# Fitting a minibinder to an alpha/beta hydrolase

How can a small protein cover oily side chains without cutting the neighbouring charges and backbone groups off from water? That is the problem posed by this site on an alpha/beta hydrolase from Bacilli, whose sequence here may represent just one domain.

Target: MSIRELSLSFHHQEIKIKLPKNYFKTNGKSYPLVIVQDGDYLFKDVKKDVIFVGIVPNNRKKDYTPRKSVVGDIEYGSQADAYITWVADTVIPYLRKCFRISQDRKDIGIAGASFGGLVSLYALFKHADTFGHYILISPSVWYPDFVKFMKSQPIINSTHHIYWYVG

Starting 77-residue binder: MSRIVALYQGKEYPADLIQDPATGRYSIKYDEFDFDINRPVVVAFRLDGKPRVAIPTYNPATDLWDVPHLMPATEDD

The two are predicted to dock like this:
């Protein structure tokens, strides 16, 4: 039985999980984890020996942005701290309890596009002890004061891998 | 009551999948298990020929494994 995809509700958020082909056939093998913003849209067709966990946002405009702002008459902010802390301190520990996921920070990734990319990059500065890989697709770094915020942050002395895609 | 074979870490665990007729909630009673009762145990099985995944949690009050969500799953060939 080569189970691939499942969904669950966790703390009133829809979470979509894609498992490695042989997950239920193997014993003792732990896998890398990638947390993905906006559900499973970014990894639906990916075939890797990795556990992908897509989180469907309840309120994308608030959850993925770090401060209140009005951009193009649309109100944004300011739940990114609460959201990414919930991912780091609640979601990931729960997933590690249920699934065979590596205990090594360097095997934990976070990914997203646009505002999902923004909040994924934000995790580098807020939860550097949780993640080692950052997959950023056209991240919305133009968001008000975000570059200023990044410039104000202390130097991160641990190794992090940043994959920045434009298109 | 349905008879299932739960897959966990490369082993097969014969069990009964029980549905409470009043609530529609599922539970699992394993013939035998060696699971840690203090943590969820993610299992896969077939129900009526279709793949399912569950995250059972031991309930000491009933001596059954509660199944809050019986998740449909997709298979590779």
């Amino acid at each position: 039985m080569s189970i691939r995809e499942l969904s669950l509700s966790f703390h009133h958020q829809e979470i979509k999980i894609k498992l490695p082909k042989n997950y239920f056939k193997t014993n003792g093998k732990s896998y890398p984890l990638v947390i993905v913003q906006d559900g499973d849209y970014l990894f639906k067709d990916v075939k890797k020996d990795v556990i992908f966990v897509g989180i469907v946002p309840n309120n994308r405009k608030k959850d993925y942005t770090p401060r209140k702002s009005v951009v193009g008459d649309i109100e944004y902010g300011s739940q990114a701290d609460a959201y990414i802390t919930w991912v780091a301190d609640t979601v990931i520990p729960y997933l590690r309890k249920c699934f065979r996921i590596s205990q090594d920070r360097k095997d934990i990734g976070i990914a997203g596009a646009s505002f999902g990319g923004l909040v994924s990059l934000y995790a580098l500065f807020k939860h550097a002890d949780t993640f080692g890989h950052y997959i950023l697709i056209s991240p919305s770094v133009w968001y008000p004061d975000f570059v200023k915020f990044m410039k104000s942050q202390p130097i991160i002395n641990s190794t992090h891998h940043i994959y920045w895609y434009v298109g | 009551m349905s008879r299932i074979v739960a897959l966990y870490q490369g082993k097969e665990y014969p069990a009964d999948l029980i549905q409470d007729p009043a609530t529609g909630r599922y539970s699992i009673k394993y013939d035998e298990f060696d699971f840690d009762i203090n943590r969820p145990v993610v299992v896969a099985f077939r129900l009526d020929g279709k793949p399912r995944v569950a995250i059972p949690t031991y309930n000491p009050a009933t001596d059954l494994w509660d199944v809050p969500h019986l998740m449909p799953a997709t298979e590779d060939d």

Every structure and outcome below comes from computation, and none from experiment. Substitutions are always in the binder, and each variant is compared with the baseline, the best design up to that point.

## 1. What does N38D + E75W do in the binder's loops?

The variant scores below the baseline. Position 38 has no lasting contact with the target as either residue. W75 keeps glutamate's contact with target M1 and also reaches I3, while binder R46 loses M1. The bulky indole may crowd this corner, but the two substitutions are not tested separately.

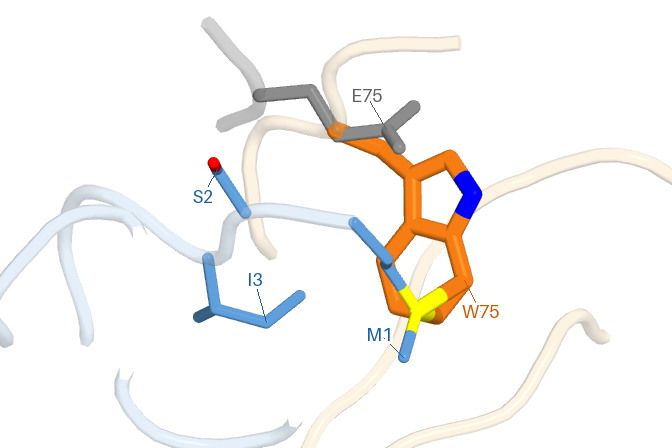
E75W beside target M1, S2 and I3, with the old side chain gray, the new one orange and target residues blue. Throughout, dashed lines are the polar contacts of just the one model drawn; the text counts only contacts that most of the models share.

## 2. How does R46F fare in the binder's fourth strand?

The modelled interface deteriorates. Both side chains lie against target M1, so the contacts do not explain the decline. Arginine may suit a partly exposed spot, offering a hydrocarbon stem to methionine and a charged tip to water.

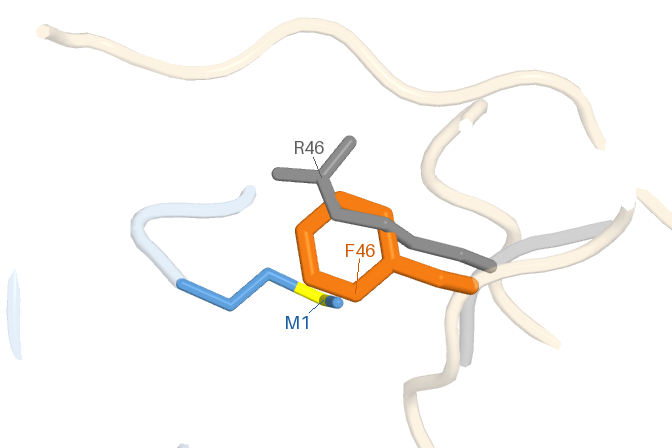
R46F with target M1.

## 3. What follows from F45Y + P51Y?

This variant scores far below the baseline, with no reliable binding arrangement. Originally, binder F45 only grazes target M1, while P51, in the next strand, rests against target I3. Either the added hydroxyl at 45 or the much larger ring at 51 could be responsible.

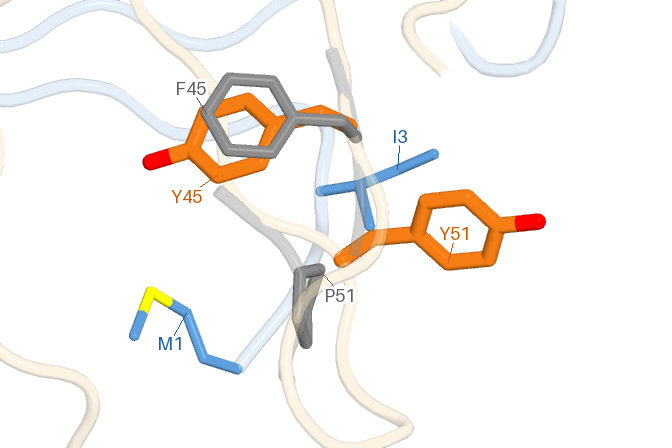
P51Y and F45Y with target M1 and I3.

## 4. What is the effect of L7A + P40A + V43F + E75Q?

The combination is predicted to destabilize the complex severely, leaving its geometry uncertain. In the baseline, binder L7 and E75 touch target M1, loop residue P40 meets target K97 and C98, and V43 brushes target F24. Trimming L7 and P40 removes nonpolar surface and enlarging V43 could disturb the sheet, but no single cause can be picked out.

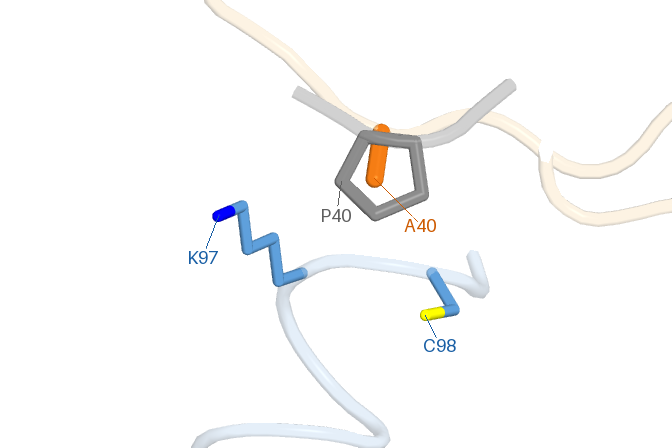
P40A with target K97 and C98.

## 5. What does A44S change?

The modelled interface deteriorates sharply, and the binder no longer has a well-defined placement. In the baseline, A44 presents its methyl group from the fourth strand to target F24. Serine adds only a hydroxyl, which probably gives up water there without finding a hydrogen-bond partner.

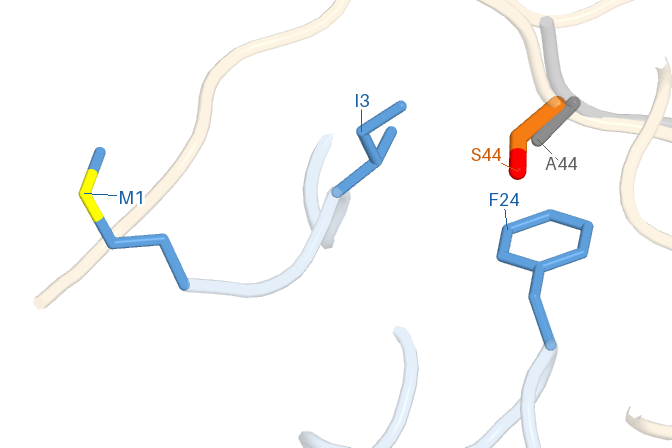
A44S with target M1, I3 and F24.

## 6. How does the sixth strand respond to M71F?

The variant falls far below the baseline and yields no trustworthy docked structure. Binder M71 lies along target strand residues L6, S7 and L8. Phenylalanine is also hydrophobic, so shape is the likelier issue: a rigid ring cannot bend along that surface as methionine can.

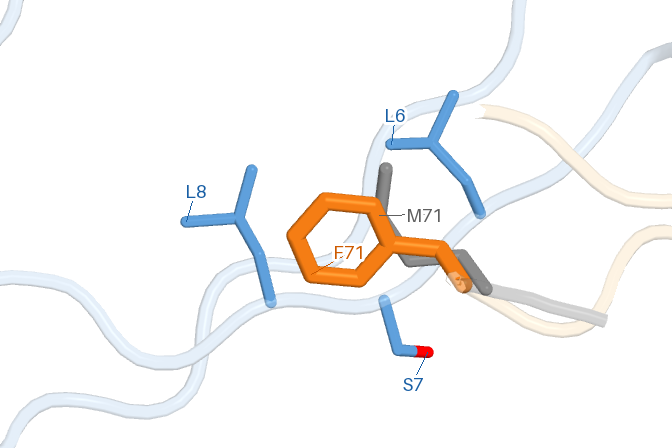
M71F with target L6, S7 and L8.

## 7. What happens with P72K?

The modelled interface improves, and this variant becomes the baseline. Binder P72 only skims target E5 and L6, and lysine does much the same while also brushing S7. Binder E75 gains contact with target S2. Replacing proline restores a backbone NH and may relax the sixth strand, although no salt bridge to E5 appears.

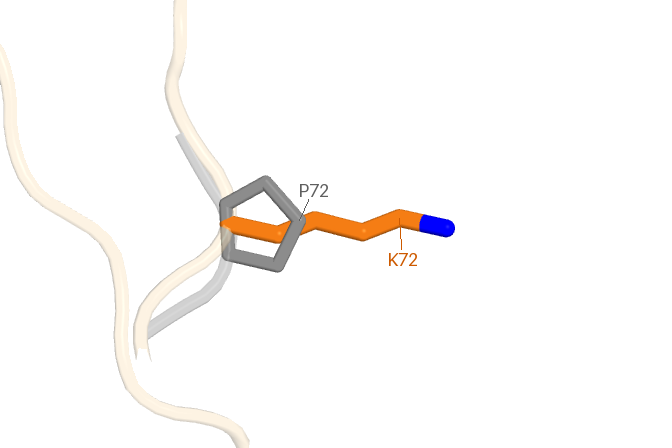
P72K, with no target residue near enough to be drawn.

## 8. Where does L64E + P68E lead?

The pair is predicted to stabilize the complex and is carried forward. Both positions belong to the sixth strand, and neither has a persistent target contact beforehand. E64 still has none, while E68 just reaches target Y94. Binder T74 gains target E5 as E75 loses S2. Removing another strand proline may help, as may adding negative charge near a basic site, but their shares are unknown.

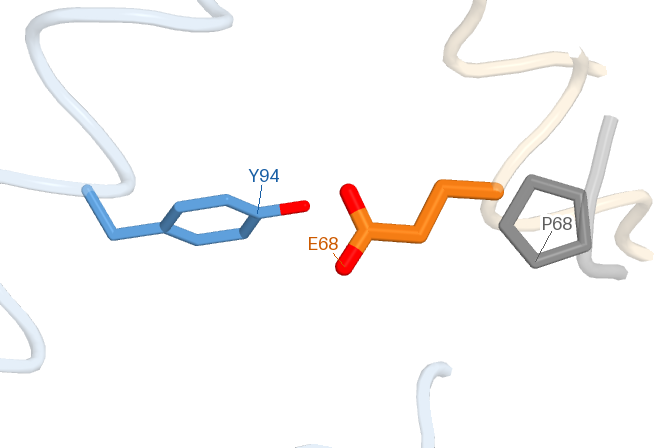
P68E with target Y94.

## 9. What comes of Y8H + Q9E + I37T + P56S?

The variant scores above the baseline and replaces it, with all four substitutions kept. Binder loop residue E9 retains glutamine's backbone hydrogen bond with target F24 and its contacts with N27 and R100. It adds a salt bridge to R100 and a hydrogen bond to the G28 backbone.

Binder H8 grazes target F24 as tyrosine did, and positions 37 and 56 remain without steady contacts. Elsewhere, binder I55 gains target F99 and E75 gains M1. The salt bridge is conspicuous, but this comparison cannot credit it with the gain.

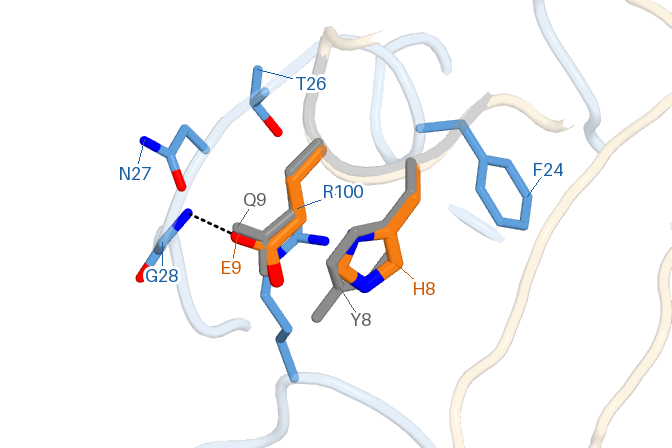
Q9E and Y8H with target F24, T26, N27, G28 and R100.

## 10. What does E9W + P40T + A44G + R46H do?

The modelled interface deteriorates drastically, and no dependable arrangement emerges. All four binder positions touch the target in the baseline: E9 at the loop around N27 and at R100, P40 at K97 and C98, A44 at F24, and R46 at M1. Tryptophan gives up glutamate's polar tip and glycine removes the methyl facing F24, but the damage cannot be apportioned.

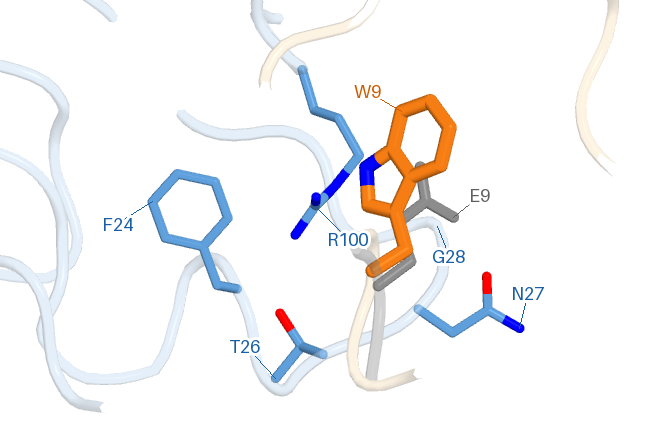
E9W, with the variant laid onto the earlier design's pose, beside target F24, T26, N27, G28 and R100.

## 11. How does I55R fare in the fifth strand?

It scores far below the baseline. Binder I55 nestles against target C98 and F99, whereas arginine meets Y94 and C98 and leaves F99. Binder R39 loses its hydrogen bond to the target K97 backbone, P40 loses C98, and E68 loses the hydrogen bond it now makes to Y94 in the baseline. A long cation probably fits poorly on this nonpolar patch bordered by basic residues.

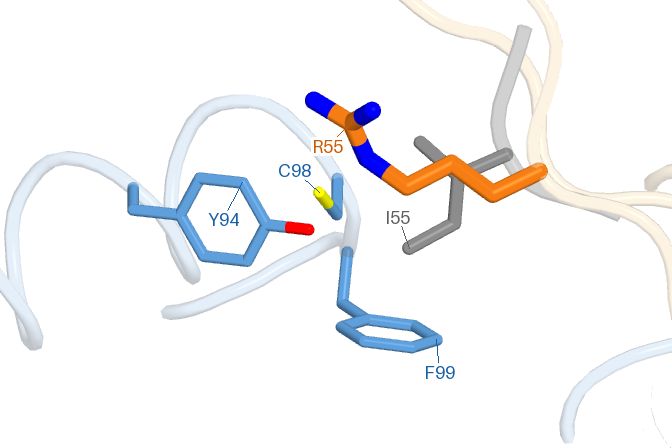
I55R with target Y94, C98 and F99.

## 12. What happens with the reversal E9Q?

The variant scores level with the baseline, so E9 stays. Glutamine loses the salt bridge to target R100 and the bond to G28, but keeps the F24 backbone bond and the contacts with N27 and R100. The charge therefore seems dispensable, which suggests that variant 9 owes its gain largely to its other substitutions.

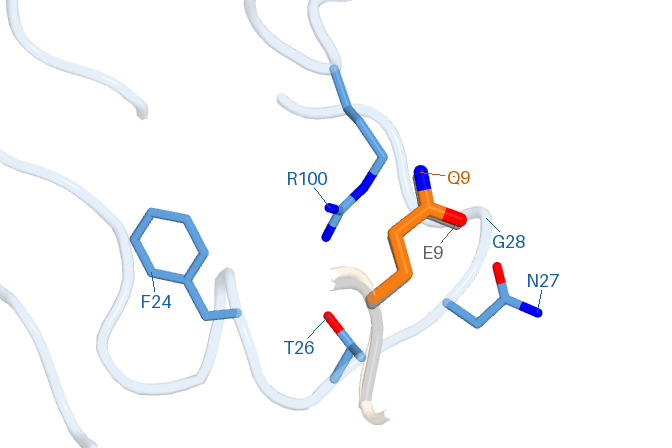
E9Q with target F24, T26, N27, G28 and R100.

## 13. What is the result of M71H?

This substitution is predicted to destabilize the complex greatly. Histidine keeps methionine's contacts with target L6, S7 and L8 and adds a hydrogen bond to the S7 backbone. Binder P51 also gains target I3, but I55 loses F99, E68 loses Y94, and T74 loses its backbone pairing with E5. As with phenylalanine, a ring here may force the binder out of position.

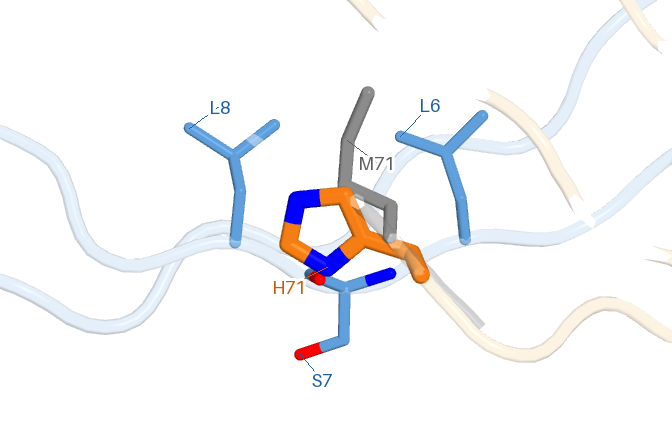
M71H with target L6, S7 and L8.

## 14. What follows from A44L + E68D + H69F + E75K?

The variant lands far below the baseline. Binder L44 still touches target F24, but shortening E68 and replacing H69 removes their hydrogen bonds to target Y94. Position 69 also loses target L8, and 75 loses M1. Binder L70 picks up target L6 and L8 as M71 loses L6 and S7, while P51 gains I3 and I55 loses F99. The sixth strand appears to shift, though no one substitution can be blamed.

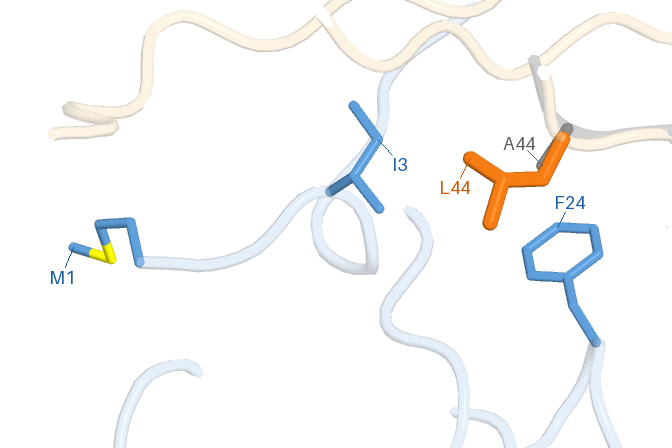
A44L with target M1, I3 and F24.

## 15. What does E9T do?

The modelled interface deteriorates steeply, leaving the binder's position unresolved. Lost charge is an unlikely explanation, since glutamine is tolerated. Short, branched threonine may fail to reach target N27 and R100 as E9 does, or may distort the loop that bonds to the F24 backbone.

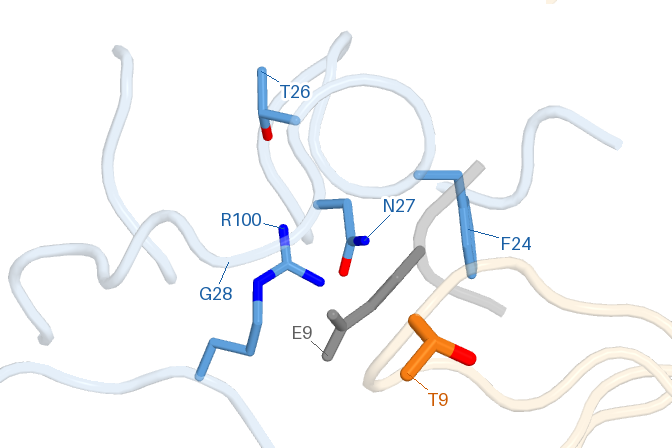
E9T with target F24, T26, N27, G28 and R100.

## What this target wants from a binder

The best design is variant 9, carrying Y8H + Q9E + I37T + P56S + L64E + P68E + P72K. It scores far above the starting binder, and its interface is predicted with confidence.

Final binder: MSRIVALHEGKEYPADLIQDPATGRYSIKYDEFDFDTNRPVVVAFRLDGKPRVAISTYNPATDEWDVEHLMKATEDD

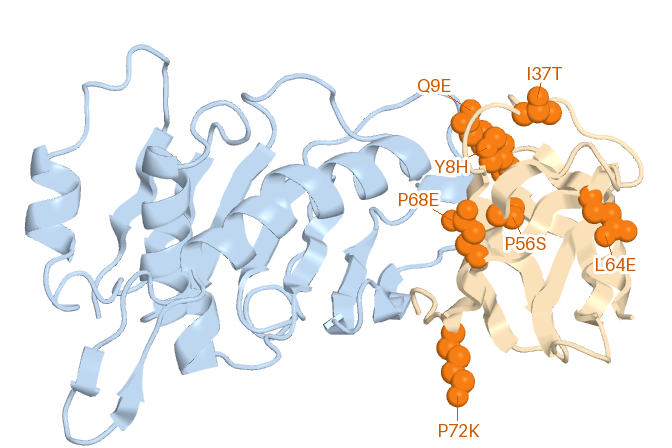
The final complex, with the target pale blue, the binder pale orange and side chains that differ from the start as orange spheres.

The predictions favor a closely fitted nonpolar centre. Binder L7, V42, A44 and V53 surround target F24, and P40, V42 and I55 cover the patch around C98 and F99. Position 44 appears to need a small nonpolar side chain, 55 an aliphatic one, and 71 a flexible one such as methionine along target L6 to L8.

At the rim, they favor long polar side chains: glutamate or glutamine at binder position 9, and arginine over phenylalanine at 46. The best model also has binder E68 and H69 bonding to target Y94, and R39 to the target backbone at R96 and K97. Binder G10, T74 and D76 supply backbone pairing, with D76 also forming a salt bridge to target R4. Lysine is preferred to proline at 72.

The predictions argue against serine at 44, arginine at 55, threonine at 9 and rings at 71. They also caution against judging a substitution by one new bond, which may add little or come at the expense of the surrounding fit.